Mutating a nanobody against an ArnR1-like protein

The target is an ArnR1-like winged helix-turn-helix domain-containing protein from Candidatus Thermoplasmatota.

Target sequence: MARRYRTKVTLYYEILRSVRDRGAAQPTRIMYDVNLPYSKLKEMLEEMVSKGLLAERREGKSVEYSITEEGLRLLVKLEDVLRSLRRLGLQV

Starting nanobody, numbered sequentially along the chain: QVQLVESGGGLVQAGGSLRLSCAASGSLSSSYRMGWYRQAPGKQRELVAAIARSGLMDYADSVKGRFTLSRDNAKNTVYLQMNSLKPEDTAVYYCNVTDRRAYWGQGTQVTVSS

A model of the two together, with the target as the first chain:
């Protein structure tokens, strides 16, 4: 499991990127990409859906997440900021 | 239901260009996202370029400045102009439409020889 502390902003970025990169993603795939325990990931996914950053779709027993337009806007901004910080040698 | 038809793939030498097209048919909402993903053998499928309903463009870092996505809303069609192609661009390219769920084309092979 990940022992490295990551801020909420970094976790939001990693989750948004995972979902965007896959087109749509089930929680198990997001867990793998982000290396988070299920209970923590579930909490964050529910929050991100409530904030309109992700959309949830349930079909039978399975659930998938996709990135919303607002989530994509945030992801693009975060990628730009993180790139700039890394270029300056700042740890993110 | 949504059906996607890709075309334009093929074999090209490094430094060359290809233009992919994808036409969507069926029941699309006015709020779909459309674009291209690719998958090389043994690798995870990755985003190449996509355009949101608003016109917001999303490009992978590896293709920025070389690939250009455009959309013809009247035909529900997106085009991917791929310039300055490199061997690492070799992959199966899949058209994608995301409208609360993801729809995928069958894929078109792009092979860039060195």
């Amino acid at each position: 499991m990940a022992r490295r502390y990551r801020t909420k902003v970094t976790l939001y970025y990693e989750i948004l990127r995972s979902v965007r990169d896959r087109g749509a993603a089930q929680p198990t795939r997001i867990m793998y990409d982000v290396n988070l325990p299920y209970s923590k990931l579930k909490e964050m996914l529910e929050e991100m859906v409530s904030k309109g950053l992700l959309a949830e779709r349930r079909e039978g027993k399975s659930v998938e997440y996709s990135i919303t337009e607002e989530g994509l806007r945030l992801l693009v901004k975060l990628e730009d900021v993180l790139r700039s910080l890394r270029r300056l040698g700042l740890q993110v | 239901q949504v059906q996607l038809v890709e075309s334009g793939g093929g074999l090209v030498q490094a430094g060359g260009s290809l233009r992919l097209s994808c036409a969507a048919s069926g029941s699309l909402s006015s709020s779909y996202r459309m674009g291209w993903y690719r998958q090389a053998p043994g690798k995870q499928r990755e985003l190449v370029a996509a355009i949101a309903r608003s016109g917001l463009m999303d490009y992978a870092d590896s293709v920025k400045g070389r690939f250009t996505l455009s959309r013809d809303n009247a035909k529900n069609t997106v085009y991917l102009q791929m310039n300055s192609l490199k061997p690492e661009d070799t992959a199966v390219y899949y058209c994608n439409v995301t409208d609360r769920r993801a729809y995928w084309g069958q894929g078109t092979q792009v092979t860039v020889s060195s």

None of these binders has been made or tested, so every structure and binding effect here is a prediction.

The first trial, p.Leu56Glu in the binder's CDR2 loop, is predicted to bind far worse than the starting design. Leu56 rests against the target's Leu72, and with glutamate there the model finds no reliable way to seat the nanobody. A likely reason is the cost of pulling a charged group out of water and onto a hydrophobic side chain. Leucine stays.

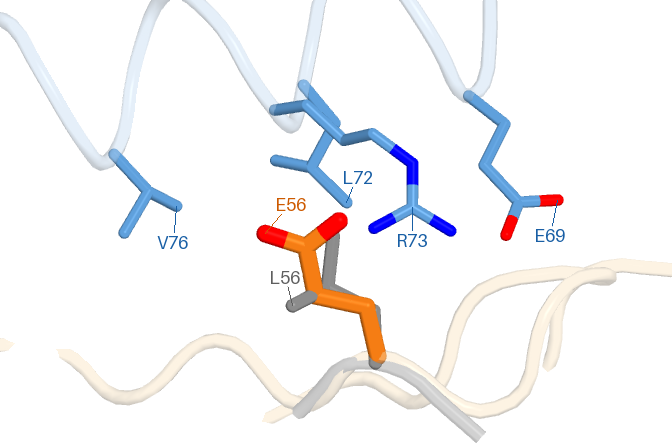
Close-up of p.Leu56Glu laid onto the earlier pose, with the old side chain gray, the new one orange, and target residues Glu69, Leu72, Arg73 and Val76 blue. Here and below, any dashes link polar atoms that lie close in one sampled model; only those that persist from model to model count as bonds in the text.

Modelled with the target, the p.Asp58Thr variant appears to be a weaker binder. Asp58, also in CDR2, forms a salt bridge with the target's Arg20 and touches Leu72. The variant's placement is uncertain, but short, branched threonine may be unable to keep a polar contact with Arg20. The mutation is dropped.

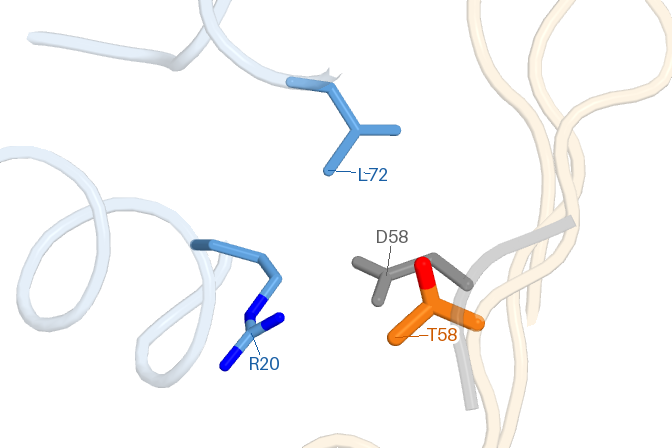
The p.Asp58Thr mutation beside target residues Arg20 and Leu72.

With p.Arg33Gln in CDR1, predicted affinity rises. Arg33 only grazes the target's Arg20 and Leu72, whereas glutamine hydrogen-bonds to the backbone of target Ile67. The binder's Asp58 also settles against Arg20. A shorter, neutral side chain seems to fit here better than a long, positive one near another arginine. This becomes the best design so far.

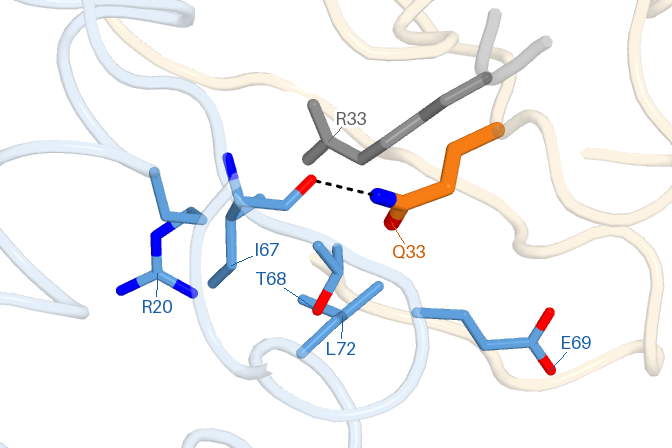
The p.Arg33Gln mutation with target residues Arg20, Ile67, Thr68, Glu69 and Leu72.

Set against that design, p.Asp58Val comes out behind in computed affinity. Valine still touches the target's Leu72 but gives up both the salt bridge and the packing with Arg20, while the binder's Arg101 loses contact with target Arg57. Hydrophobic contact alone appears to be too little at position 58, and aspartate is kept.

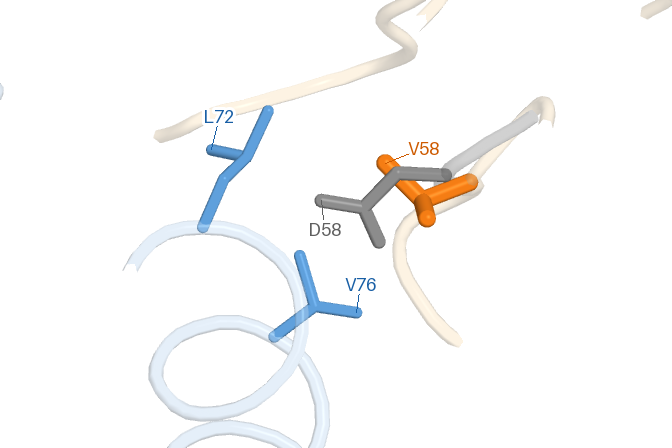
The p.Asp58Val mutation near target Leu72 and Val76, with the old binder laid onto the new pose.

In the p.Asp58Trp variant, predicted binding is far weaker than in the best design so far. No dependable complex emerges, so the new contacts are unknown. Tryptophan cannot replace the salt bridge to target Arg20, and its large ring may be hard to fit beside Leu72. It is not carried forward.

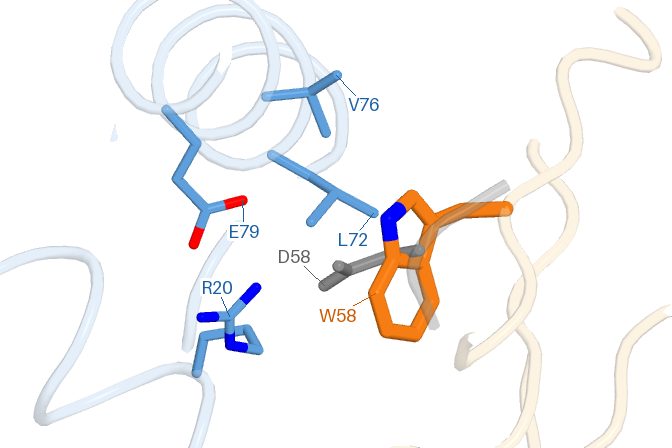
The p.Asp58Trp mutation among target residues Arg20, Leu72, Val76 and Glu79.

The next trial, p.Ala102Leu in CDR3, gives a far worse prediction than the best design so far. Ala102 lightly brushes Gly23 and Ala24 in a target loop, and the leucine variant cannot be placed with confidence. Light contact does not always mean spare room, and the branched side chain may crowd that loop. Alanine stays.

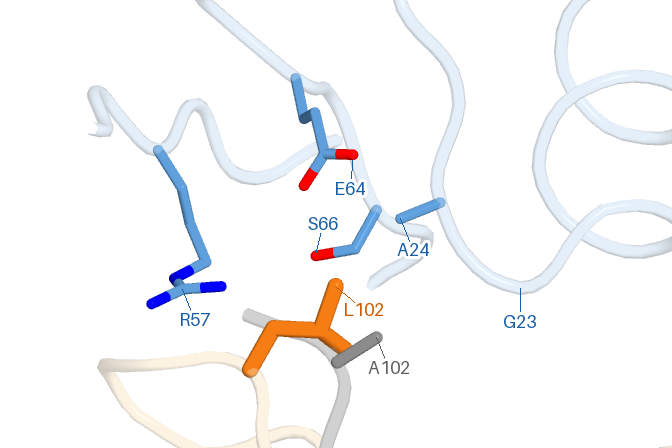
The p.Ala102Leu mutation with target residues Gly23, Ala24, Arg57, Glu64 and Ser66.

The p.Ala102Met variant, modelled in the complex, looks like a much weaker binder and is discarded. Methionine is unbranched and more flexible than leucine, yet it too leaves the binding orientation unresolved. This suggests that the difficulty beside target Gly23 and Ala24 is size more than a particular shape.

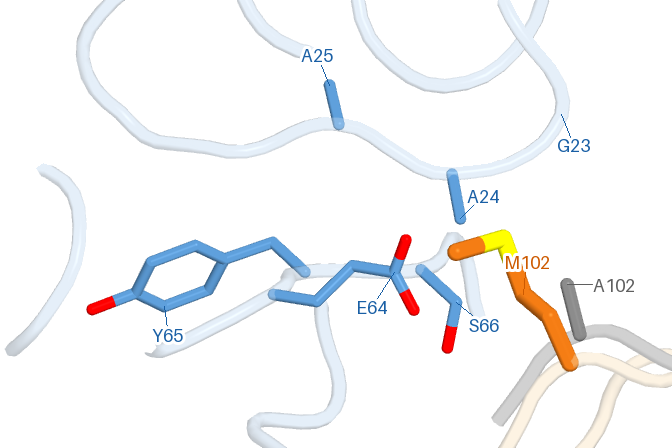
The p.Ala102Met variant laid onto the earlier pose, near target Gly23 to Ala25 and Glu64 to Ser66.

As a result of p.Thr98Asn in CDR3, the nanobody gains predicted affinity. Both side chains only skim the target's Gly23, Ser66 and Ile67, so the local contacts do not explain the gain. Elsewhere, the binder's framework residue Leu47 acquires a backbone-to-backbone hydrogen bond with target Asp21, which may reflect a small change in seating. Asn98 joins Gln33 in the best design so far.

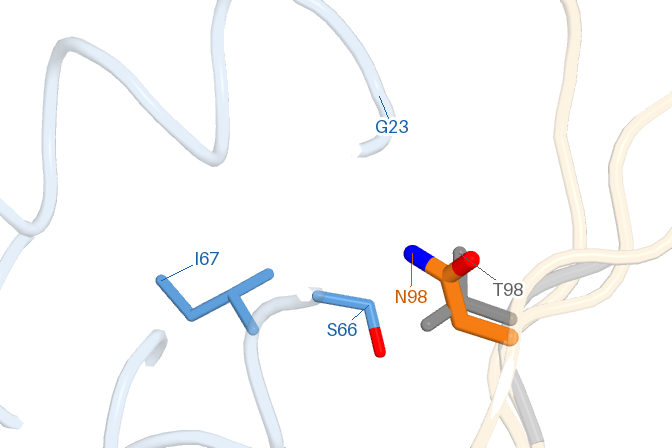
The p.Thr98Asn mutation beside target residues Gly23, Ser66 and Ile67.

The computed affinity of p.Arg100Asn comes out about even with this new design. In CDR3, Arg100 makes only glancing contact with the target's Ala55, Glu56, Arg57 and Ser66, and asparagine keeps all of these but Glu56. The binder's Ser54 gains a backbone hydrogen bond to target Glu69, without a clear benefit. The positive charge seems dispensable, but Arg100 is retained.

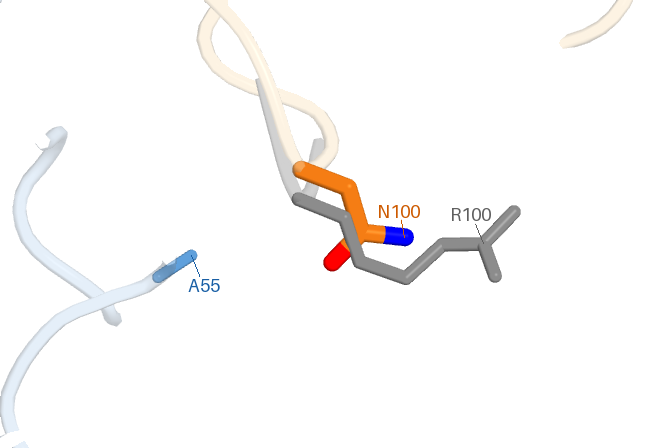
The p.Arg100Asn mutation next to target Ala55.

With p.Gln33Glu, the modelled interaction is far weaker than in the best design so far, and no trustworthy complex is found. Glutamine's amide can donate a hydrogen bond to the backbone of target Ile67. Glutamate has nearly the same shape but cannot donate one, and it probably pays for bringing a charge close to target Glu69 and Leu72. The mutation is rejected.

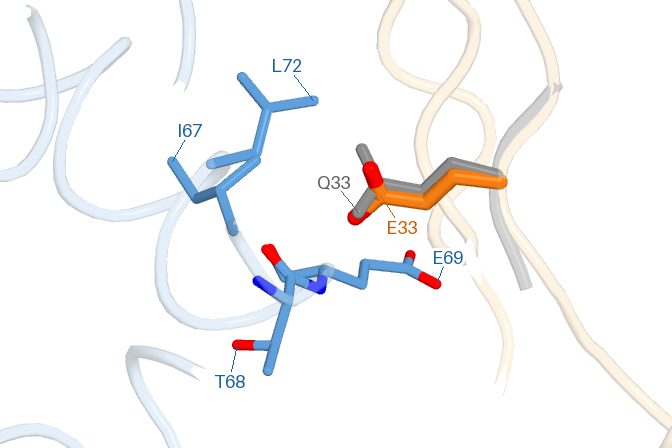
The p.Gln33Glu variant laid onto the earlier pose, with target Ile67, Thr68, Glu69 and Leu72.

For p.Asp58Glu, the prediction is far worse than for the best design so far. Glutamate preserves the charge that pairs with target Arg20, yet the model cannot settle on a binding arrangement. One extra methylene may spoil the geometry of that pair or carry the negative charge toward the target's Glu79. Aspartate remains.

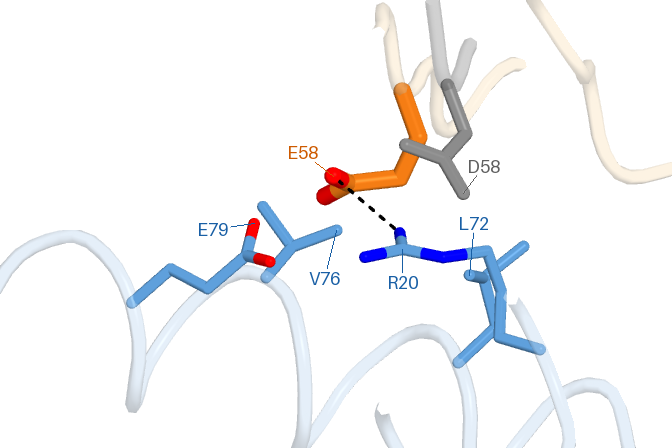
The p.Asp58Glu mutation among target residues Arg20, Leu72, Val76 and Glu79.

Modelled against the target, p.Arg100Ser seems to bind more weakly and is set aside. Of arginine's faint contacts with target Ala55, Glu56, Arg57 and Ser66, serine keeps only the one with Arg57. Since asparagine is tolerated, reach may matter more than charge here, although such marginal contacts are thin evidence.

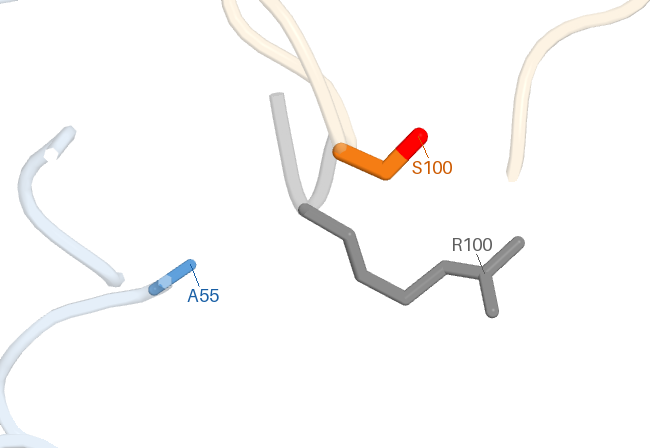
The p.Arg100Ser mutation next to target Ala55.

The mutation p.Gln33Leu brings a large gain in predicted affinity. Leucine gives up the hydrogen bond to the target's backbone and instead nestles against Ile67, Thr68, Glu69 and Leu72. Around it, the binder's Ser31 and the backbone of Ser54 gain hydrogen bonds to target Glu69, and Leu56 reaches target Val76. The site apparently rewards a snug nonpolar fit more than a single polar bond. The best design so far now carries Leu33 and Asn98.

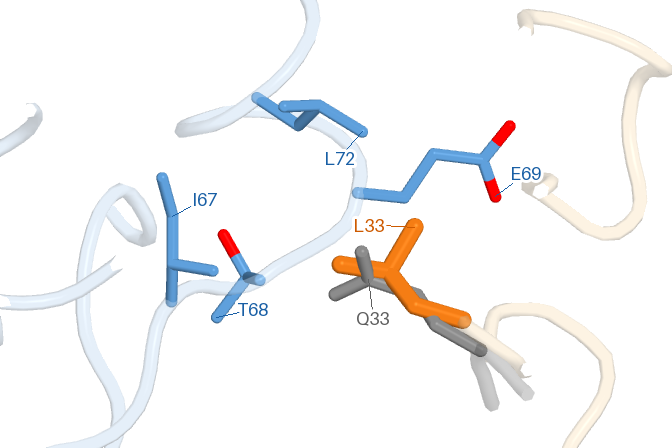
The p.Gln33Leu mutation with target residues Ile67, Thr68, Glu69 and Leu72.

Against this design, p.Asp58Gln comes out roughly level in expected affinity. Glutamine replaces the salt bridge to target Arg20 with a hydrogen bond, still touches Leu72, and removes a negative charge near Glu79. Binder Leu47 and Leu56 lose packing with target Arg20 and Arg73 respectively, while binder Lys64 no longer sits near the like-charged target Arg83. Lost contacts and eased repulsion may cancel. Asp58 stays, though its charge is evidently not essential.

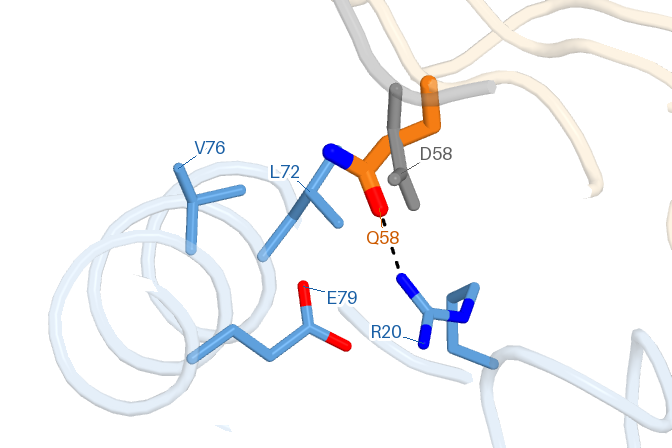
The p.Asp58Gln mutation among target residues Arg20, Leu72, Val76 and Glu79.

When p.Asp58Trp is tried on the design with Leu33 and Asn98, predicted binding is far weaker. This time the contacts can be read: the ring lies against target Arg20, Leu72 and Val76, but makes no polar bond to Arg20. The binder's Leu33 also loses target Ile67 and Thr68, and Ser31 loses its hydrogen bond to Glu69. Making room for tryptophan seems to disturb the neighbouring interface, and it is dropped again.

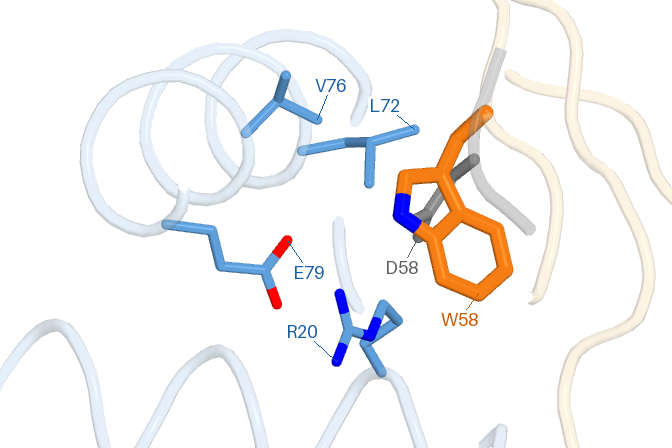
The p.Asp58Trp mutation with target Arg20, Leu72, Val76 and Glu79.

The p.Ala52Ser trial in CDR2 is predicted to be about equivalent to the best design so far. Serine keeps alanine's packing against target Glu69 and adds a hydrogen bond to it. That glutamate already has partners in the binder's Ser31 and Ser54, and another bond may only repay the cost of taking a hydroxyl out of water. Alanine is kept.

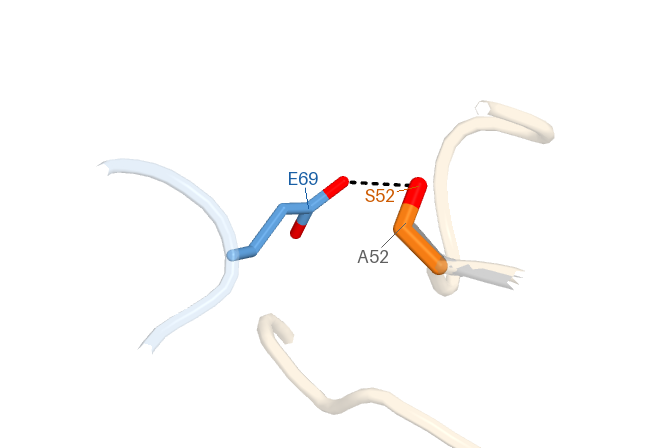
The p.Ala52Ser mutation beside target Glu69.

In the model, the reversion p.Asn98Thr appears to be a weaker binder. In the best design so far, Asn98 now hydrogen-bonds to the backbone of target Ile67, whereas threonine merely brushes Gly23, Ser66 and Ile67. The binder's Leu33 also loses target Thr68, Leu56 loses Val76, and Ser54 loses its backbone bond to Glu69. Asparagine is thus favored in two backgrounds, perhaps because it helps seat the other loops, and it stays.

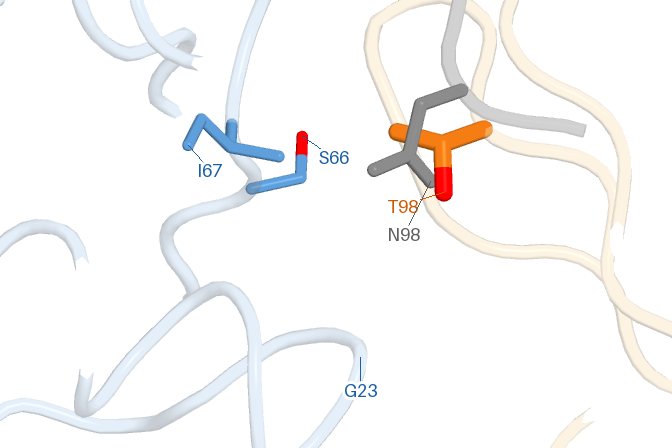
The p.Asn98Thr mutation beside target residues Gly23, Ser66 and Ile67.

With p.Ala102Tyr, predicted affinity falls sharply. Where alanine hardly meets the target, tyrosine presses against Ala24, Arg57, Glu64 and Ser66, and binder Asn98 gains a hydrogen bond to Ser66. However, the binder's Ser54 loses its backbone bond to target Glu69, Leu56 loses Val76, and Arg101's charge no longer lies close to Arg57. The bulky ring may shift the nanobody at the expense of CDR2, so alanine remains.

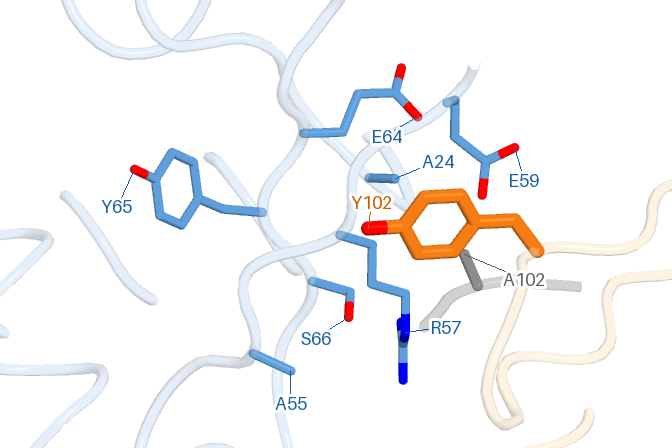
The p.Ala102Tyr mutation with target residues including Ala24, Arg57, Glu64 and Ser66.

The best design overall is p.Arg33Leu + p.Thr98Asn, which is predicted to bind far better than the starting nanobody and has a confidently modelled interface.

Final sequence: QVQLVESGGGLVQAGGSLRLSCAASGSLSSSYLMGWYRQAPGKQRELVAAIARSGLMDYADSVKGRFTLSRDNAKNTVYLQMNSLKPEDTAVYYCNVNDRRAYWGQGTQVTVSS

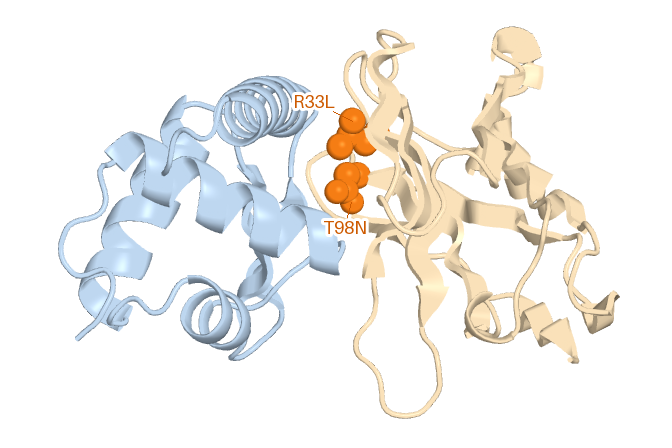
The final complex, with the target pale blue, the binder pale orange, and the changed side chains, Leu33 and Asn98, as orange spheres.

The predictions favor a binder that covers the target surface from Ile67 to Val76 with nonpolar side chains and places neutral hydrogen-bonding groups around them. On the binder, that means leucine at 33 against target Ile67, Thr68, Glu69 and Leu72, leucine at 56 along Leu72, Arg73 and Val76, and asparagine at 98 to reach the Ile67 backbone. Position 58 does best with a polar partner for target Arg20, either aspartate or glutamine. Alanine and serine do about equally well at 52, as do arginine and asparagine at 100.

The binder's Ser31 and Ser54 bond to target Glu69, and its framework residues Tyr37, Gln44, Arg45, Leu47 and Trp104 hold the target's stretch from Arg20 to Gly23, though no trial tests these positions directly. The predictions argue against charged residues at 33, glutamate at 56, and threonine, valine, glutamate or tryptophan at 58. They also disfavor serine at 100 and bulky replacements for Ala102. On this target, added contacts appear to help only when the rest of the interface stays in place.